# Side-chain edits at a nanobody interface with a DUF4288 protein

A histidine on a β-strand, among aromatic and aliphatic side chains, marks the site where this nanobody (VHH) is modelled against its target, a DUF4288 domain-containing protein from Blastopirellula. All structures and outcomes described here are computed predictions, not experimental results.

Target sequence: MSDPSTYFLMVELKPTADSAFNPEEVSGIFTHCFAPTGDFYEAVKMCEAAVAEQKLELVNIEWCILFDTFDWTPEDQAVHSKLRQKSIRTGEVCFGDMITWGDEDEEE

Starting binder sequence: EVQLVESGGGLVKPGGSLRLSCAASGFTSPIITMAWFRQAPGKEREFVSAIDILGVTQYVDSVKGRFTISRDNAKNSLYLQMNSLRAEDTAVYYCAALRPNRRRNERYKYWGQGTLVTVSS

Folding the sequences together gives this model.
């Protein structure tokens, strides 16, 4: 059984007022996600729609590359395969762990 | 204000090991990707390894299985464990950081001054 093509994305997001994140405390969010399609343009559109559905704003796509062409270490591939399989199974964009950051730190 | 400072370079015999460190300071937001590059005399600077803020790594083929990149997000520190060193690994090693510039598409905007690794008998 062959695996469907999927795109692996790394994205920067930011919260809106309606999101699960408080935009007064969270200035940005980084995450990986998978889009269950073999078409690059469709992967980008699916990601944009999934981000909007979560009431988040897509700030930047750092990369968008086919899972099979990304130069994985075995360890990273094993870690990310579970999320990829969920994306394939559901037909939806699936987001991984999110790292948030705020802008409360003072500059010199 | 923004600084990347490498350390850990030195002279080592073939087959030996070194661990490089890079301390980043002056950043007010998370560093998306940190990387190691190297430059041998008379050659262009080449990519060695990168690690993103979520822990995904990449390596140039010539170092796969011998070098391990890691980072500490809380300290903005980057590391390169170099094992099974070869003469061809001799170079100045540079730490680089991709800082989010929401108005620009620059990949590696910030660079350290380098640390020399010499692999020789």
């Amino acid at each position: 059984m062959s695996d469907p093509s999927t795109y692996f994305l790394m994205v920067e997001l930011k919260p809106t007022a309606d999101s699960a994140f408080n935009p007064e405390e969270v200035s940005g969010i980084f995450t990986h996600c998978f889009a269950p399609t073999g078409d690059f343009y469709e992967a980008v559109k699916m990601c944009e729609a999934a981000v909007a559905e979560q009431k988040l704003e897509l700030v930047n796509i750092e990369w968008c590359i086919l899972f099979d062409t990304f130069d994985w270490t075995p360890e990273d591939q094993a870690v990310h395969s579970k999320l990829r399989q969920k994306s394939i199974r559901t037909g939806e964009v699936c987001f991984g762990d999110m790292i948030t950051w705020g802008d409360e730190d003072e500059e010199e | 204000e923004v600084q990347l400072v490498e350390s850990g370079g030195g002279l080592v015999k073939p087959g030996g090991s070194l661990r490089l460190s890079c301390a980043a300071s002056g950043f007010t937001s998370p560093i998306i990707t940190m990387a190691w590059f190297r430059q041998a005399p008379g050659k262009e600077r080449e990519f060695v390894s990168a690690i993103d803020i979520l822990g995904v790594t990449q390596y140039v083929d010539s170092v796969k299985g011998r070098f391990t990149i890691s980072r500490d997000n809380a300290k903005n520190s980057l590391y390169l464990q170099m094992n099974s060193l070869r003469a061809e690994d001799t170079a100045v090693y540079y730490c680089a950081a991709l800082r989010p510039n929401r108005r620009r598409n620059e990949r590696y905007k910030y660079w350290g001054q380098g640390t020399l690794v010499t692999v020789s008998s």

Numbering is sequential along each chain and follows no antibody scheme. Initially, binder CDR2 surrounds that histidine, target His32, and extends to target Phe70 and Asp76, while CDR1 lies against target Phe30 and Trp101. Each mutant is compared with its parent, the best design so far.

## CDR2 and neighbouring CDR1 positions

Engineered into the starting design, V56A is predicted to loosen binding greatly. Binder Val56 rests against target His32 and Phe70, and with alanine no reliable complex emerges. The two lost methyl groups probably fill space beside these rings. The parent is kept.

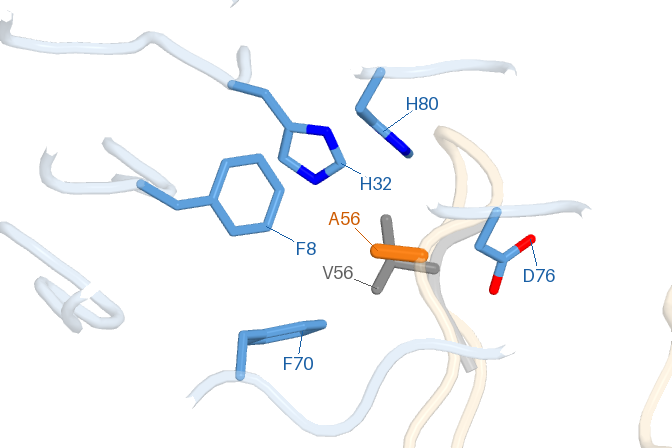
V56A beside target His32 and Phe70, with the old side chain gray, the new one orange and target residues blue. Each close-up shows one of several predicted models, with close polar atoms joined by dashes; the text goes by what most predictions agree on, which may be fewer bonds.

Here P30V/V56N sharply lowers predicted binding and is discarded. Binder Pro30 normally meets target Phe30 and Trp101, but this mutant cannot be placed with confidence. Valine may relax CDR1, and asparagine brings a polar amide beside target Phe70; either could be responsible.

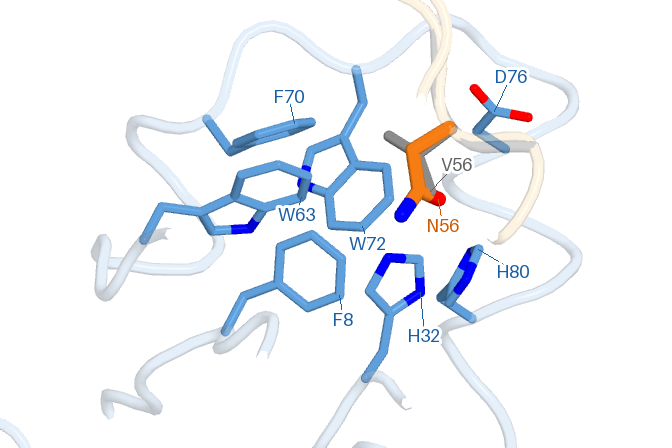
V56N, overlaid on the parent's pose, near target His32, Phe70 and Trp72.

For the L54V mutant, computed binding is far weaker than the parent's. Binder Leu54 spans target Met10, Thr31, His32 and Ile99, a largely nonpolar strand surface. The shorter valine yields no dependable pose, plausibly because it cannot reach across this patch. Leucine stays.

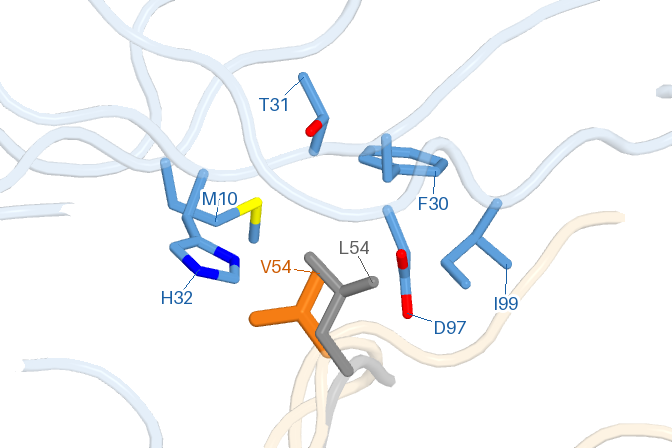
L54V with target Met10, Thr31, His32 and Ile99.

Introduced together, P30S/T57A/Q58F greatly loosens modelled binding, leaving no credible docking arrangement. In the parent, which is retained, binder Thr57 hydrogen-bonds to target Asp76 through both backbone and side chain, and binder Gln58 touches target Phe70. Losing the hydroxyl, losing the proline ring or adding a bulky phenyl group could each contribute.

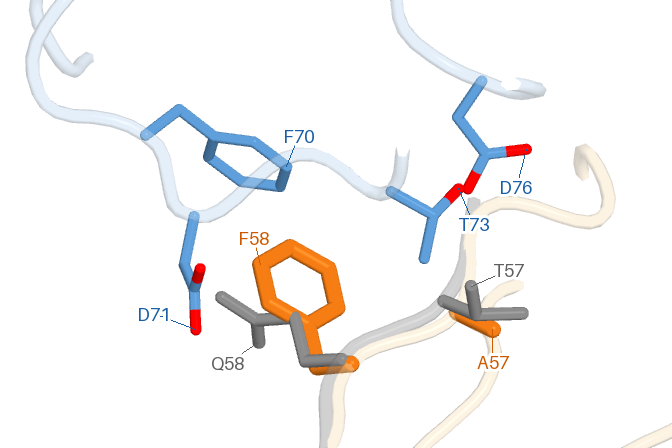
T57A/Q58F, overlaid on the parent's pose, near target Phe70, Asp71 and Asp76.

## The strand surface and its acidic residues

Here S29R raises predicted binding, and the mutant becomes the parent. Binder Ser29, in CDR1, contacts only target Trp101. Arginine keeps that contact and adds a salt bridge to target Glu12, so its length and positive charge are the likely source of the gain.

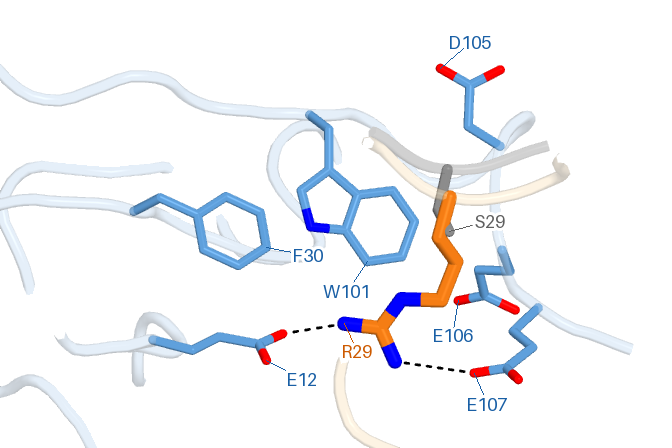
S29R with target Glu12 and Trp101.

The D52E/I53L/R99G mutant is predicted to bind more strongly than the parent, and all three edits are carried forward. Binder Glu52 retains aspartate's hydrogen bond to target His32 and its contact with Trp63. Binder Leu53 keeps target Phe30 but loses Ile99, while CDR3 position 99 has no persistent contact before or after. Elsewhere, binder Val56 gains target Trp72, and binder Arg102 pairs with target Glu62. The loops may settle more favorably, although no single edit can be credited.

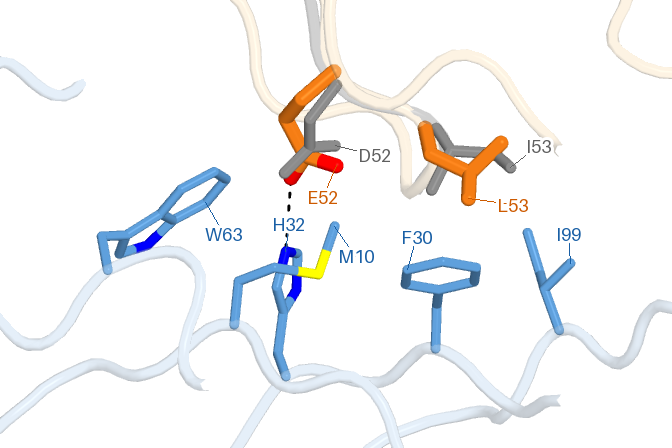
D52E/I53L with target Phe30, His32, Trp63 and Ile99.

Built into the parent, P100R leaves predicted binding about the same and is not adopted. Binder Pro100, in CDR3, has no lasting target contact, whereas arginine forms salt bridges with target Glu12 and Glu62. The cost of desolvating these charges or freeing the loop may offset the new pairs.

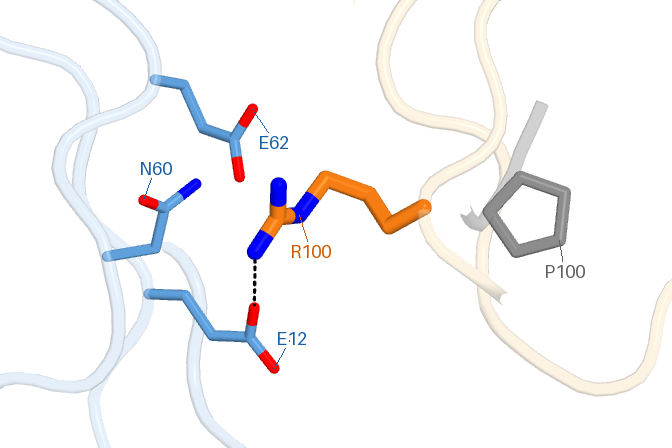
P100R with target Glu12 and Glu62.

Here N101Y keeps modelled binding roughly steady, so the parent stands. Binder Asn101 makes no stable contact, while tyrosine lies against target Trp63 and Phe70. The salt bridge from binder Arg102 to target Glu62 disappears, suggesting that one interaction is traded for another.

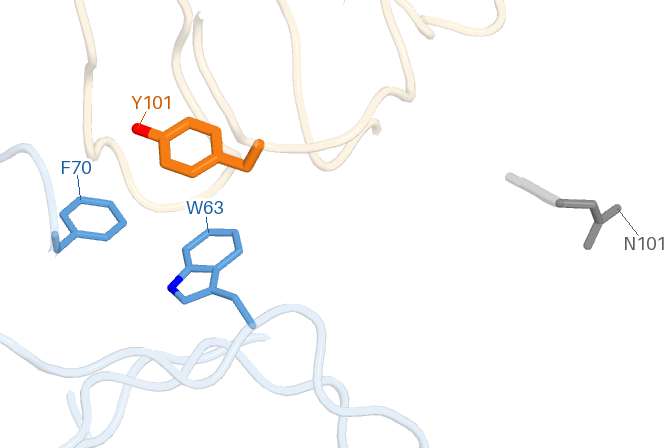
N101Y near target Trp63 and Phe70, with the parent overlaid on the mutant's pose.

For the I32F mutant, predicted binding is far weaker than the parent's. Binder Ile32, in CDR1, contacts target Phe30 and Glu62; phenylalanine keeps Glu62 but exchanges Phe30 for Met10 and Trp63. Binder Val56 also loses target Trp72, and binder Arg102 loses its salt bridge. The larger ring may disturb the seating of neighbouring loops, and isoleucine is kept.

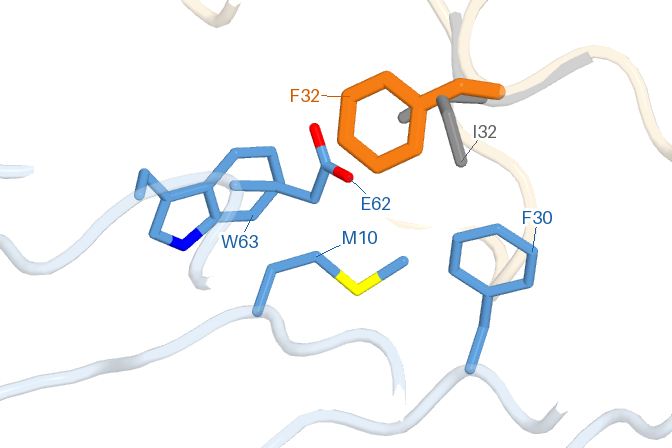
I32F among target Met10, Phe30, Glu62 and Trp63.

Engineered into the parent, P30S/E52N is expected to loosen binding severely and is dropped. No trustworthy pose remains. Serine removes the binder ring lying against target Phe30 and Trp101, while asparagine shortens and neutralizes the hydrogen-bond partner of target His32. These effects cannot be separated.

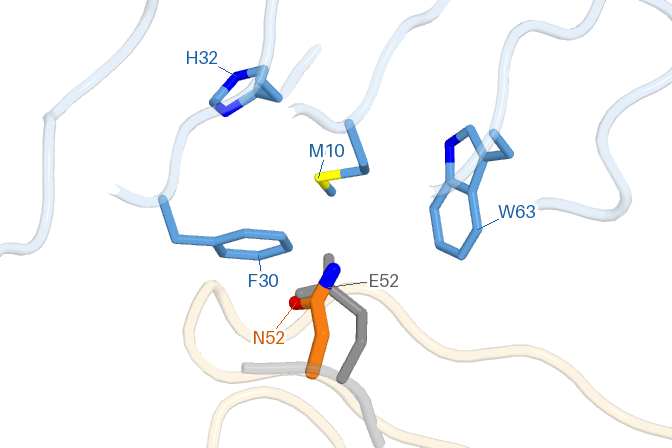
E52N with target His32 and Trp63.

Here R29S/L54F lowers predicted binding, and the pair is set aside. Binder Ser29 still touches target Trp101 but gives up the Glu12 salt bridge. Binder Phe54 keeps leucine's partners and adds target Phe30, while binder Leu53 gains target Ile99. Since R29S reverses an earlier gain, the lost charge pair is a plausible cause, leaving the ring's own effect unresolved.

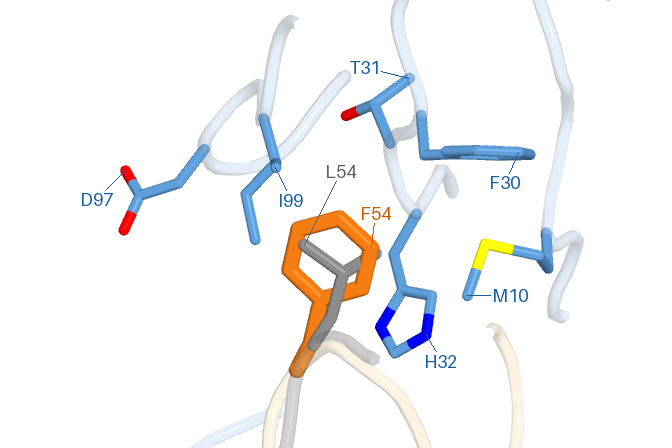
L54F with target Met10, Phe30, His32 and Ile99.

The R29G mutant has weaker computed binding than the parent. Glycine cannot pair with target Glu12 and only grazes Trp101, and binder Val56 loses target Trp72. This single edit supports the value of a long, cationic side chain at binder position 29, where arginine stays.

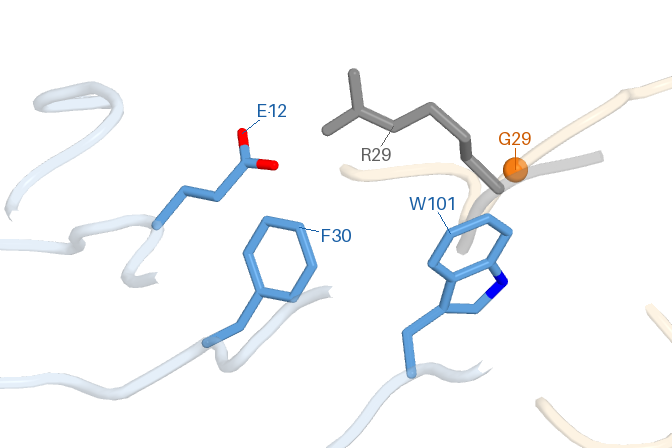
R29G with target Glu12, Phe30 and Trp101.

## The target's Phe70 loop and adjacent strands

Placed in the parent, V56A/Q58L greatly loosens predicted binding and is rejected, with no reliable complex to inspect. Binder Val56 now sits against target Phe70 and Trp72, whereas binder Gln58 only brushes target Phe70 and Asp71. The earlier result for V56A alone suggests that trimming the valine could suffice for this loss.

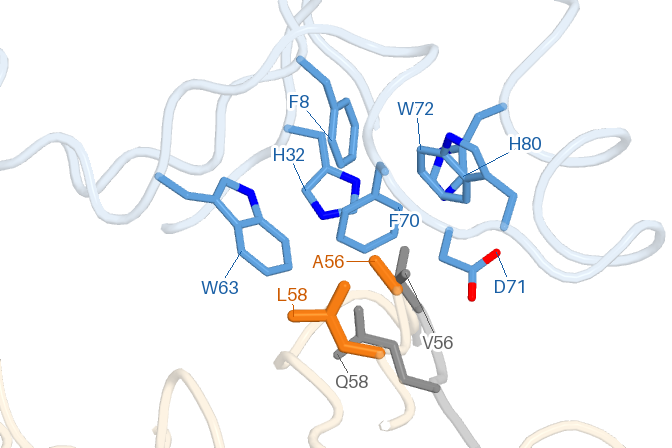
V56A/Q58L with target Phe70, Asp71 and Trp72.

Here L53T/V56A steeply lowers modelled binding, and the parent is unchanged. The mutant's placement is uncertain. Threonine puts a smaller, more polar group where binder Leu53 meets target Phe30, but the accompanying V56A prevents a separate judgement of that change.

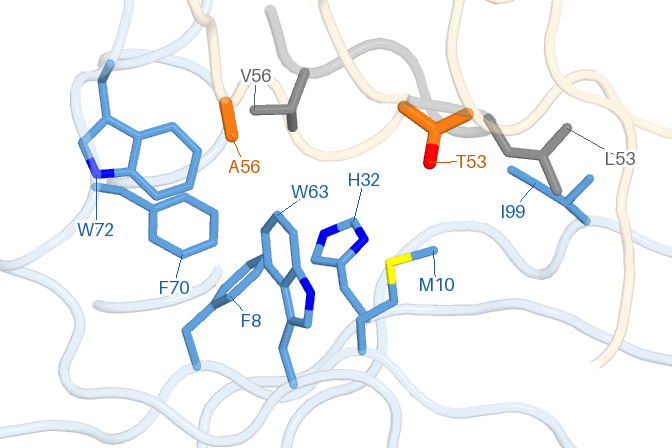
L53T/V56A with target Met10, Phe70, Trp72 and Ile99.

For the Y59H/R102F mutant, predicted binding is stronger than the parent's, and both edits are adopted. In CDR3, binder Phe102 replaces the salt bridge to target Glu62 with packing against Trp63 and Phe70. In CDR2, binder Tyr59 rests on target Thr73, whereas histidine only skims Asp71 and Thr73. Binder Leu53 also gains target Ile99, and binder Arg104 pairs with target Asp71. Covering the aromatic pair plausibly helps, although neither edit is tested alone.

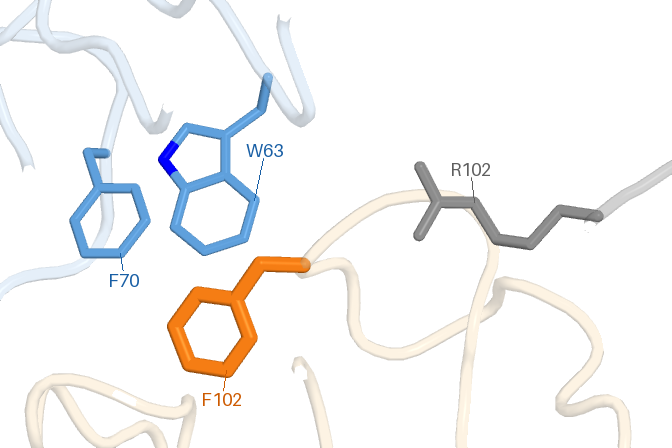
R102F near target Trp63 and Phe70, with the parent overlaid on the mutant's pose.

## The surface around target Met10 and His32

Added to this parent, L54F/P100R tightens predicted binding, and both edits are carried forward. Binder Phe54 adds target Phe30 to leucine's contacts with Met10, Thr31, His32 and Ile99. Binder Ile32 gains target Met10 and Trp63, and binder Thr33 also reaches that tryptophan. Binder Arg100, like the proline it replaces, has no persistent contact here. Because P100R alone is roughly neutral in an earlier parent, fuller packing by Phe54, now with Arg29 present, is the likelier explanation, though it is not isolated.

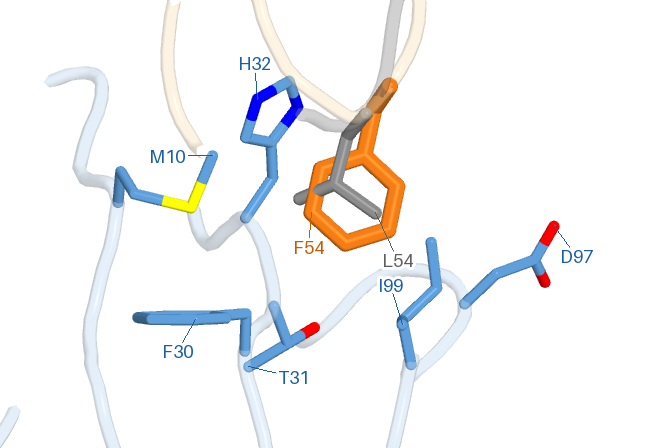
L54F against target Met10, Phe30, Thr31, His32 and Ile99.

Here I32W/E52L/R104Y greatly lowers predicted binding and is not retained. Binder Trp32 hydrogen-bonds to target Glu62 but loses Trp63. Binder Leu52 touches target Met10 instead of His32 and Trp63, and binder Tyr104 forfeits the salt bridge to target Asp71. The pose shifts, bringing backbone hydrogen bonds from binder Phe54 and Gly55 to target His80, and binder Val56 against target Phe8. These contacts apparently cannot compensate for the added bulk and the lost polar pairings.

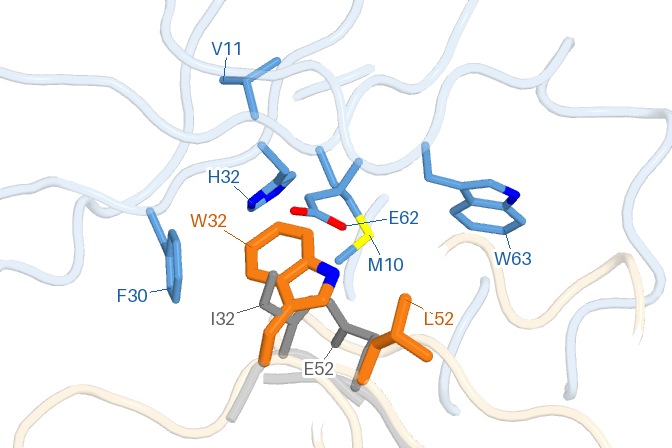
I32W/E52L with target Met10, His32, Glu62 and Trp63.

## The whole interface

The best design overall carries S29R/D52E/I53L/L54F/Y59H/R99G/P100R/R102F. It has a confidently modelled interface and is predicted to bind far better than the starting design.

Final binder sequence: EVQLVESGGGLVKPGGSLRLSCAASGFTRPIITMAWFRQAPGKEREFVSAIELFGVTQHVDSVKGRFTISRDNAKNSLYLQMNSLRAEDTAVYYCAALGRNFRRNERYKYWGQGTLVTVSS

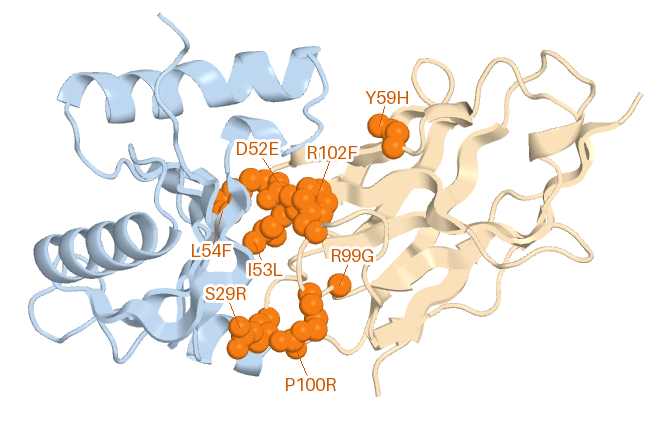
The final complex, with the target pale blue, the binder pale orange and side chains that differ from the start as orange spheres.

The predictions favor a binder with a closely fitted nonpolar centre. Binder Leu53 and Phe54 cover target Phe30 and Ile99, binder Val56 meets target Phe70 and Trp72, and binder Phe102 covers target Trp63 and Phe70. In CDR1, they favor a medium-sized aliphatic residue at position 32 and probably proline at 30, although that proline is only ever replaced alongside other edits.

The favored designs also pair polar groups: binder Arg29 with target Glu12, an acidic binder residue at 52 with target His32, binder Thr57 with target Asp76, and binder Lys64 and Arg104 with target Asp71. Of these, only Arg29 is supported by single edits. The predictions argue against shrinking binder positions 54 or 56, placing a large aromatic ring at 32, or removing Arg29, and they show no clear reward for simply adding contacts at 100 or 101.